Side-chain swaps in a nanobody against a bacterial NucS domain protein

The target is a bacterial endonuclease NucS domain-containing protein: MNKLESKIRDYLSDNLELIEKGLMLIKKEFPLENSHGAGGSIDILAKDKLGHYVVIEIKRSDQVARAALHELTKYTALLRSTKGIRRENIRTILLSTTWHELRVPFQEYCRVCEVPSEGFLMAVSEA

The starting binder is a nanobody, numbered sequentially along its chain: QVQLVESGGGLVQAGGSLRLSCAASRSNVRIPEMGWYRQAPGKQRELVADIKRDGSTKYADSVKGRFTIARDNAKNTAYLQMNSLKPEDTAVYYCNAYAGNIISKLLWGQGTQVTVSS

Predicted complex (target, then binder):
Amino acid sequence: MNKLESKIRDYLSDNLELIEKGLMLIKKEFPLENSHGAGGSIDILAKDKLGHYVVIEIKRSDQVARAALHELTKYTALLRSTKGIRRENIRTILLSTTWHELRVPFQEYCRVCEVPSEGFLMAVSEA
Amino acid sequence: QVQLVESGGGLVQAGGSLRLSCAASRSNVRIPEMGWYRQAPGKQRELVADIKRDGSTKYADSVKGRFTIARDNAKNTAYLQMNSLKPEDTAVYYCNAYAGNIISKLLWGQGTQVTVSS
Repeated sequence: MNKLESKIRDYLSDNLELIEKGLMLIKKEFPLENSHGAGGSIDILAKDKLGHYVVIEIKRSDQVARAALHELTKYTALLRSTKGIRRENIRTILLSTTWHELRVPFQEYCRVCEVPSEGFLMAVSEA
Repeated sequence: QVQLVESGGGLVQAGGSLRLSCAASRSNVRIPEMGWYRQAPGKQRELVADIKRDGSTKYADSVKGRFTIARDNAKNTAYLQMNSLKPEDTAVYYCNAYAGNIISKLLWGQGTQVTVSS
């Protein structure tokens, strides 16, 4: 993870209400292991007011859209298989600083995915 | 909670005109960007027109000169005037917007059908 994504993750984890009121942090960089060796870590794992687990993934650009969507699918599956969390108690959030290439692929992902998903733009300036 | 509601779609003869509207459900939320995408059967959703809060616009090449996007910032409403419609313009038209300030939520409308008969 590059320095900008780490700074965004740290800022958001201290300010989750900017995404949604009532979100409570469980952990930054929540580790998920996979028996097949393709584990990883969720950028931010949170819990909402209704007790849903909220997987938040952060990207500094939308150029890697398919990889980001595959990561959301993987983390959802790992939460179900290794932590025993039911599908109806999981939702995902994808936050990116740009959404030019990602808007359509994300809309298709949301149409077919097993869990509710939402997209957010974080306004940042390269200057 | 902000929702986008499209209206103005329908059936029209080629060469005709339609005006689409997209209204955000709250006028007191900042919406930096609003626009339309369209999706024809068997195709991917594509950008049609986009307008930022400052009035700057972007159009797909296939609609330049025929479609005009405008917005009313006080009502958080965008309008797409579609003139000289062609059968190739037949699609479901989806409103798209961001709602918020530093962190803004990506929103899609439910879509409105535009059908252009020859």

All structures and binding outcomes here are computed predictions, not measurements.

The first mutant is Ile103→Glu, in the binder's CDR3 loop. The isoleucine rests against a hydrophobic patch formed by the target's Leu12, Leu18, Ile19, Leu95, Phe120 and Met122. The predicted effect is strongly negative. No reliable binding pose emerges, probably because burying a charged carboxylate among nonpolar side chains is costly.

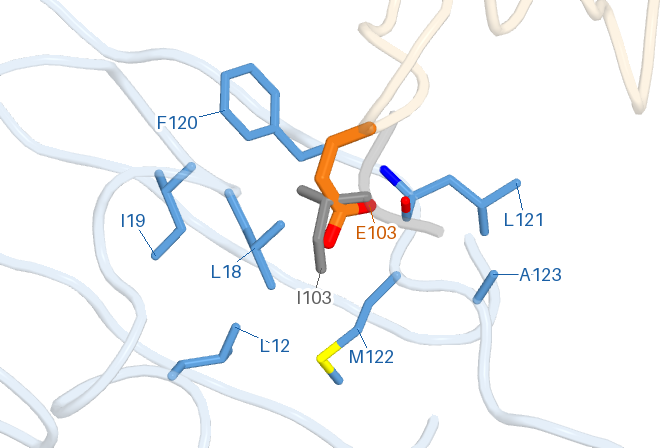
Ile103→Glu near target Leu12, Leu18, Ile19 and Phe120, with the old side chain gray, the new one orange and the target's residues blue. Only one of the repeated predictions is pictured each time, with dashes for its possible hydrogen bonds; some don't hold up in repeat predictions, and the text doesn't count them.

Ile103→Ala trims the side chain on that patch to a methyl group. In the prediction, the effect is neutral. Alanine reaches only target Leu18, which binder Ile102 now touches too, and binder Ser104 loses its side-chain hydrogen bond to target Leu121. The patch apparently need not be filled completely.

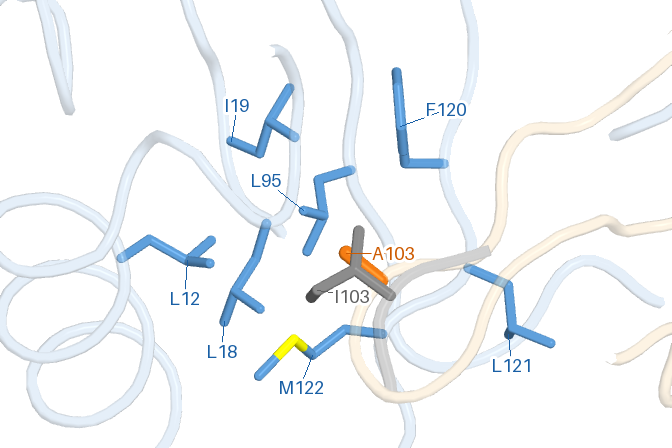
Ile103→Ala near target Leu18, Leu95 and Phe120.

Ile103→Tyr offers the same hydrophobic patch an aromatic ring with a hydroxyl. This swap has a large negative predicted effect. The binder cannot be placed with confidence, which suggests that the ring is too bulky or its hydroxyl poorly accommodated.

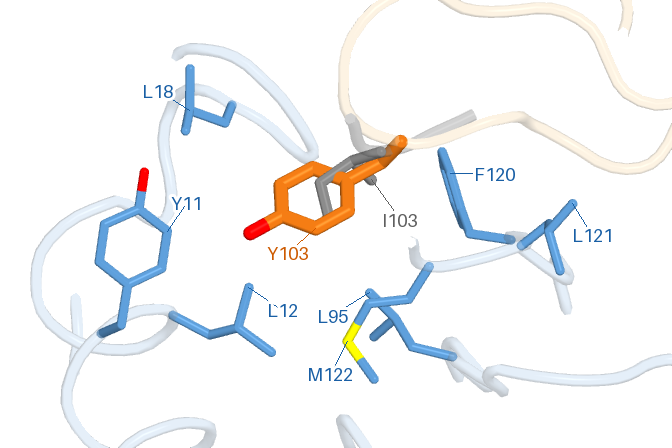
Ile103→Tyr near target Tyr11, Leu12, Leu18 and Phe120.

Leu106→Ile alters a CDR3 residue that lies against target Trp99 and Gly119 and shares a backbone hydrogen bond with the glycine. The predicted effect is negligible. Isoleucine keeps these contacts and adds target Phe120, while binder Ser104 loses its side-chain bond to target Leu121. Either isomer seems to suit this nonpolar spot.

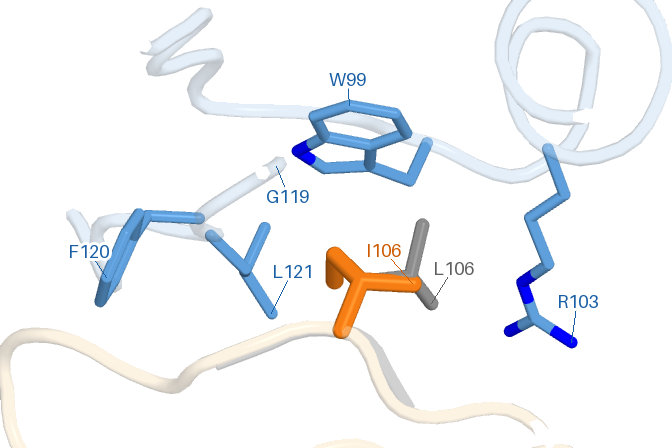
Leu106→Ile near target Trp99, Gly119 and Phe120.

Ile103→Trp replaces the isoleucine on the target's Leu18 and Phe120 patch with the largest side chain. The predicted effect is sharply negative, with no dependable pose. Since tryptophan is mostly nonpolar, the likely problem is room, as it may be for tyrosine.

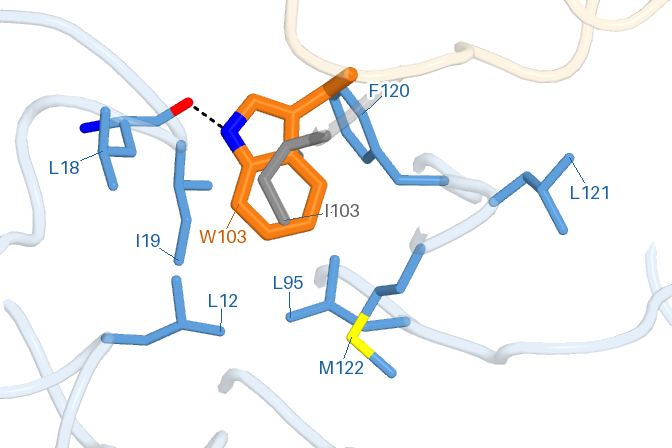
Ile103→Trp near target Leu12, Leu18, Leu95 and Phe120.

Asn96→Leu changes a CDR3 residue that hydrogen-bonds to the target's Arg103. Here the predicted effect is positive, and the mutant becomes the working design. Leucine lies against the arginine instead of bonding to it. Arginine has a hydrocarbon stem, and with binder Glu33 already pairing with its charge, a nonpolar neighbor may be worth more than another polar one.

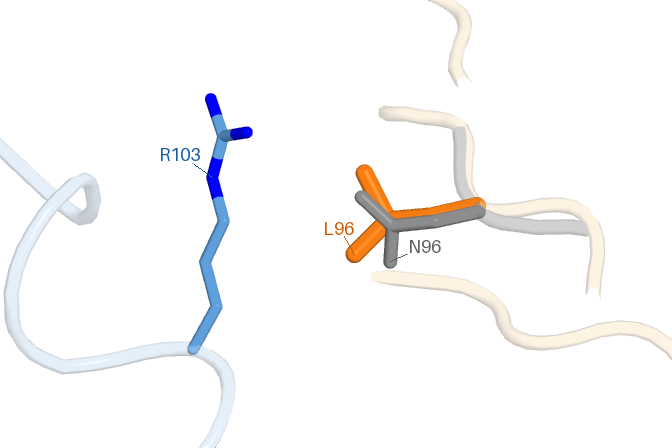
Asn96→Leu beside target Arg103.

Ile103→Val shortens the binder side chain that, in the working design, touches target Leu12, Leu18, Ile19 and Phe120. The swap is predicted to be neutral and is not kept. Valine loses Leu12 but holds the rest, consistent with a site that accepts smaller aliphatic residues.

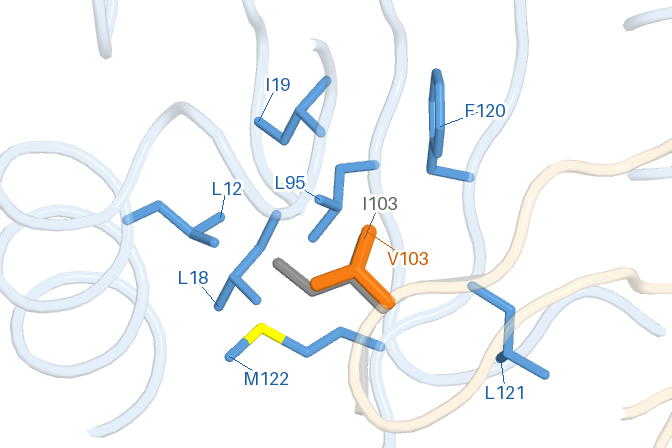
Ile103→Val near target Leu12, Leu18, Ile19 and Phe120.

Ile102→Leu modifies a CDR3 residue whose contact is a backbone hydrogen bond with target Ala123. Predicted binding is essentially unchanged. Leucine keeps the bond and touches target Tyr11 and Ala123, while binder Ile103 regains target Leu95 and Met122. The contacts do not explain why this extra packing brings no gain.

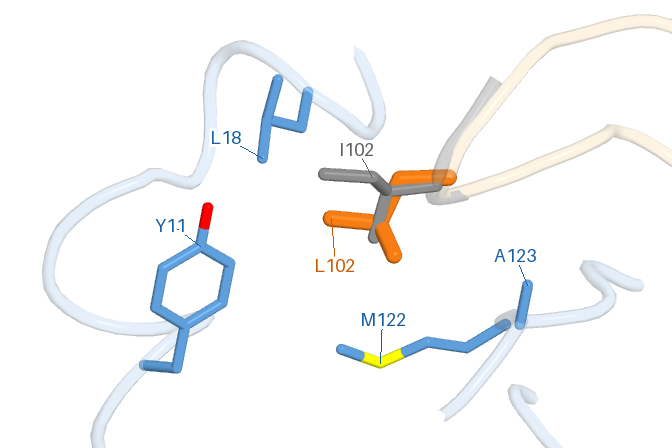
Ile102→Leu near target Tyr11, Met122 and Ala123.

Ser104→Gln lengthens a CDR3 residue that pairs, backbone to backbone, with Leu121 in a target strand. The effect is predicted to be positive, so Gln104 joins Leu96 in the working design. The backbone bond remains, glutamine lies against Leu121, and binder Ile103 picks up target Met122. The longer side chain plausibly covers nonpolar surface that serine leaves exposed.

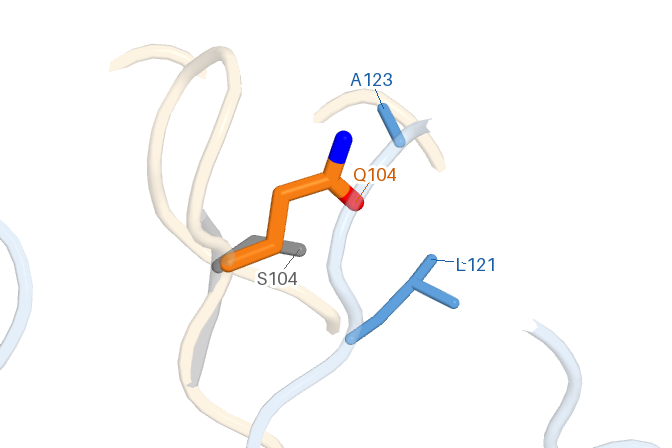
Ser104→Gln near target Leu121 and Ala123.

Tyr98→Phe removes the hydroxyl from a CDR3 ring that contacts target Trp99, Arg103 and Leu121 and hydrogen-bonds to the arginine. The predicted effect is positive, and the working design takes on Phe98. The ring keeps its packing, and although the hydrogen bond is gone, Asp50 in the binder's CDR2 now forms a salt bridge with target Arg103. Removing the hydroxyl may free the arginine for this charged partner.

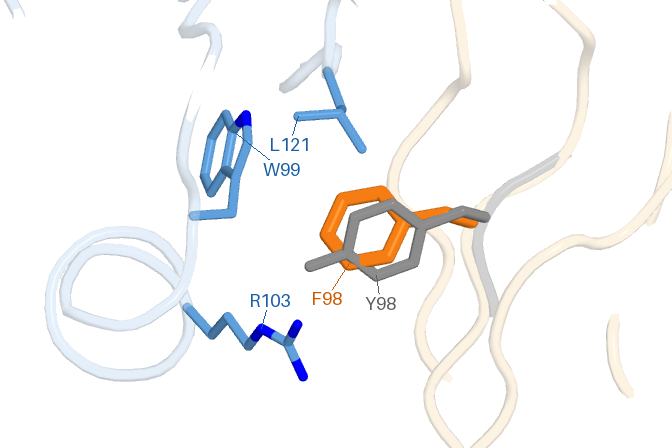
Tyr98→Phe near target Trp99, Arg103 and Leu121.

Asn101→Asp puts a negative charge on a CDR3 residue that only grazes target Ala123. The prediction shows no real effect. Aspartate is just as peripheral, which probably explains the tolerance. Elsewhere, binder Gln44 gains a hydrogen bond to target Glu108, and binder Ile102 loses contact with target Met122.

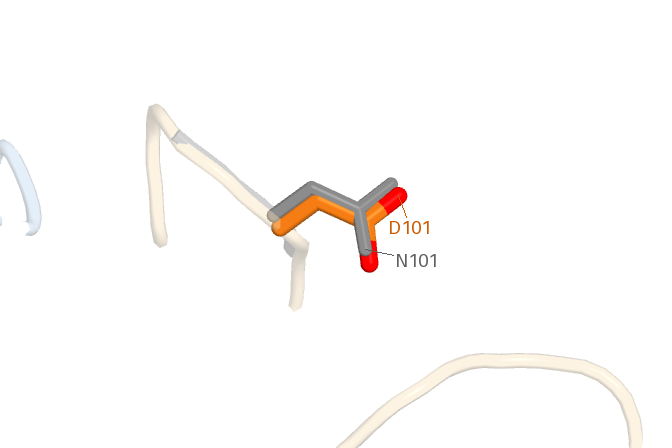
Asn101→Asp, with no target residue close enough to be drawn.

Ile102→Trp enlarges a binder residue that, in the working design, touches target Met122 and keeps its backbone bond with Ala123. The predicted effect is neutral. Tryptophan retains only the backbone bond, and binder Ile103 loses target Leu12. The ring presumably has space here without finding anything useful to lie against.

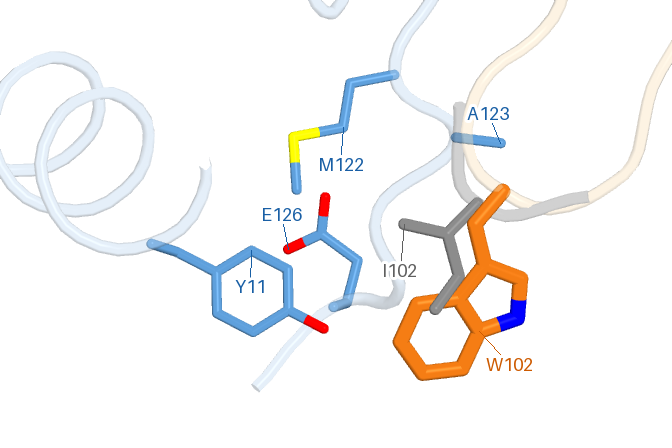
Ile102→Trp near target Tyr11, Met122 and Ala123.

Ile102→Met tries a flexible, unbranched chain at the same contact with target Met122 and Ala123. It makes little predicted difference. Methionine preserves both interactions and adds target Tyr11, suggesting that the choice of side chain matters little here.

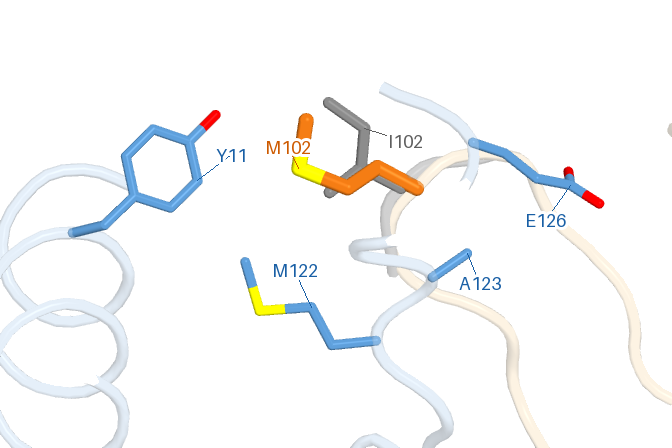
Ile102→Met near target Tyr11, Met122 and Ala123.

Ile103→Pro brings a rigid ring to the binder position facing target Leu12, Leu18, Ile19, Phe120 and Met122. The predicted effect is negative. Proline still covers much of the patch, trading Ile19 for Leu95, but binder Ile102 loses its backbone bond with target Ala123 and merely touches it. Binder Arg45 and Phe98 lose their packing on target Val104 and Arg103, respectively, while binder Leu106 gains target Phe106. Proline's restricted backbone probably disturbs the pairing of CDR3 with the target.

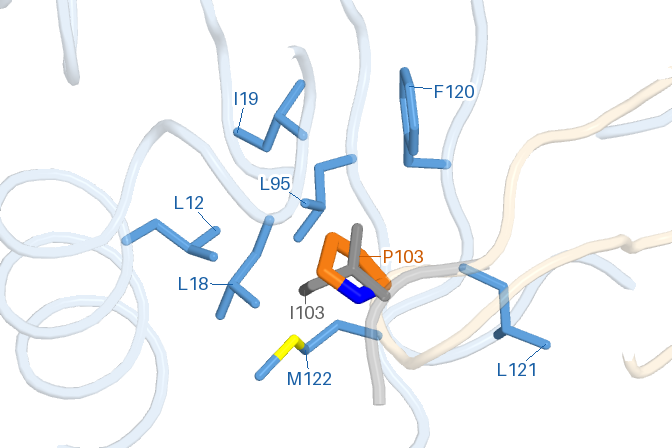
Ile103→Pro near target Leu12, Leu18, Leu95, Phe120 and Met122.

Glu33→Pro replaces the CDR1 residue that forms a salt bridge with target Arg103. The predicted effect is large and negative. Proline makes no lasting target contact, and the binder's Arg45, Phe98 and Leu106 change contacts as in the previous mutant. Losing the charge pair is a likely cause, though proline may also distort the backbone, and this swap cannot separate the two.

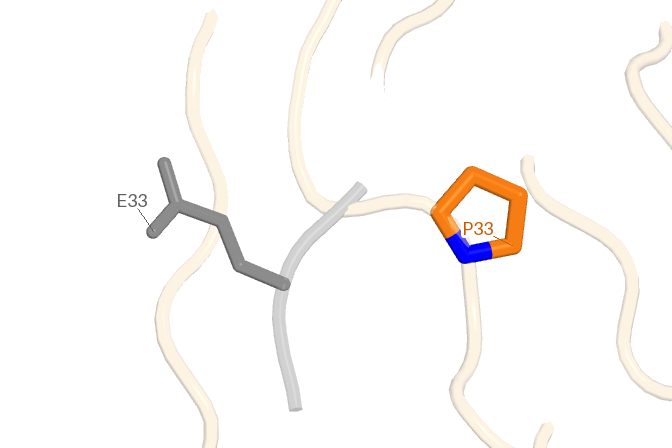
Glu33→Pro, with the old binder laid onto the new pose and no target residue close enough to be drawn.

Ile103→Val is tried again, now with Gln104 and Phe98 in the binder and the isoleucine touching target Leu12, Leu18, Ile19, Phe120 and Met122. The predicted effect is neutral. Valine gives up Leu12 and Met122, so these contacts appear dispensable.

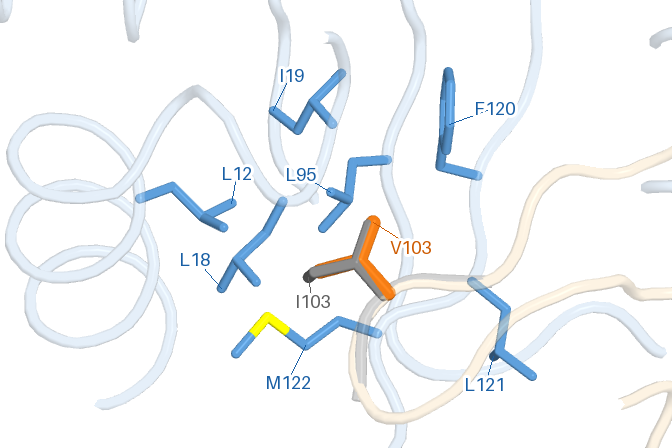
Ile103→Val near target Leu18, Ile19, Phe120 and Met122.

Ile102→Leu is also repeated in this background, where the isoleucine touches target Met122 and bonds to the Ala123 backbone. Predicted binding stays about level, and the working design is unchanged. Leucine keeps both interactions and adds target Tyr11, a contact that seems to be worth little.

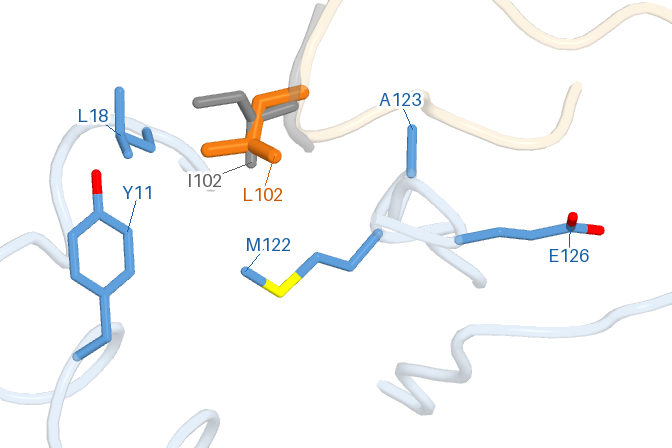
Ile102→Leu near target Tyr11, Leu18, Met122 and Ala123.

The best design carries Asn96→Leu, Tyr98→Phe and Ser104→Gln. Its interface is modelled with confidence, and the combined predicted effect relative to the start is strongly positive.

Its sequence is: QVQLVESGGGLVQAGGSLRLSCAASRSNVRIPEMGWYRQAPGKQRELVADIKRDGSTKYADSVKGRFTIARDNAKNTAYLQMNSLKPEDTAVYYCLAFAGNIIQKLLWGQGTQVTVSS

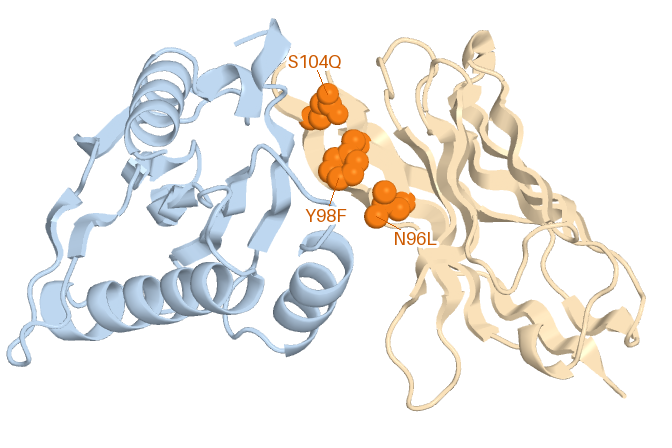
The final complex, with the target pale blue, the binder pale orange and the side chains that differ from the start as orange spheres.

The predictions favor a binder that surrounds the target's Arg103 with both acidic and nonpolar groups. Binder Glu33 and Asp50 pair with its charge and Tyr37 hydrogen-bonds to it, while Leu96, Phe98 and Trp108 pack against it. At binder positions 96 and 98, nonpolar side chains are preferred to the original hydrogen-bonding ones.

They also favor a CDR3 that runs along the target's strand, with backbone bonds from binder positions 102, 104 and 106 to target Ala123, Leu121 and Gly119. Glutamine is preferred to serine at 104, leucine and isoleucine both serve at 106, and positions 101 and 102 tolerate the swaps tried. Binder Lys105 pairs with target Glu118 and framework Arg45 lies against target Val104 and Gln107, though neither is varied here.

For the target's hydrophobic patch around Leu18 and Phe120, the predictions favor a small or medium aliphatic residue at binder position 103: isoleucine, valine or alanine. The residues to avoid are glutamate, large aromatics and proline at that position, and proline in place of binder Glu33.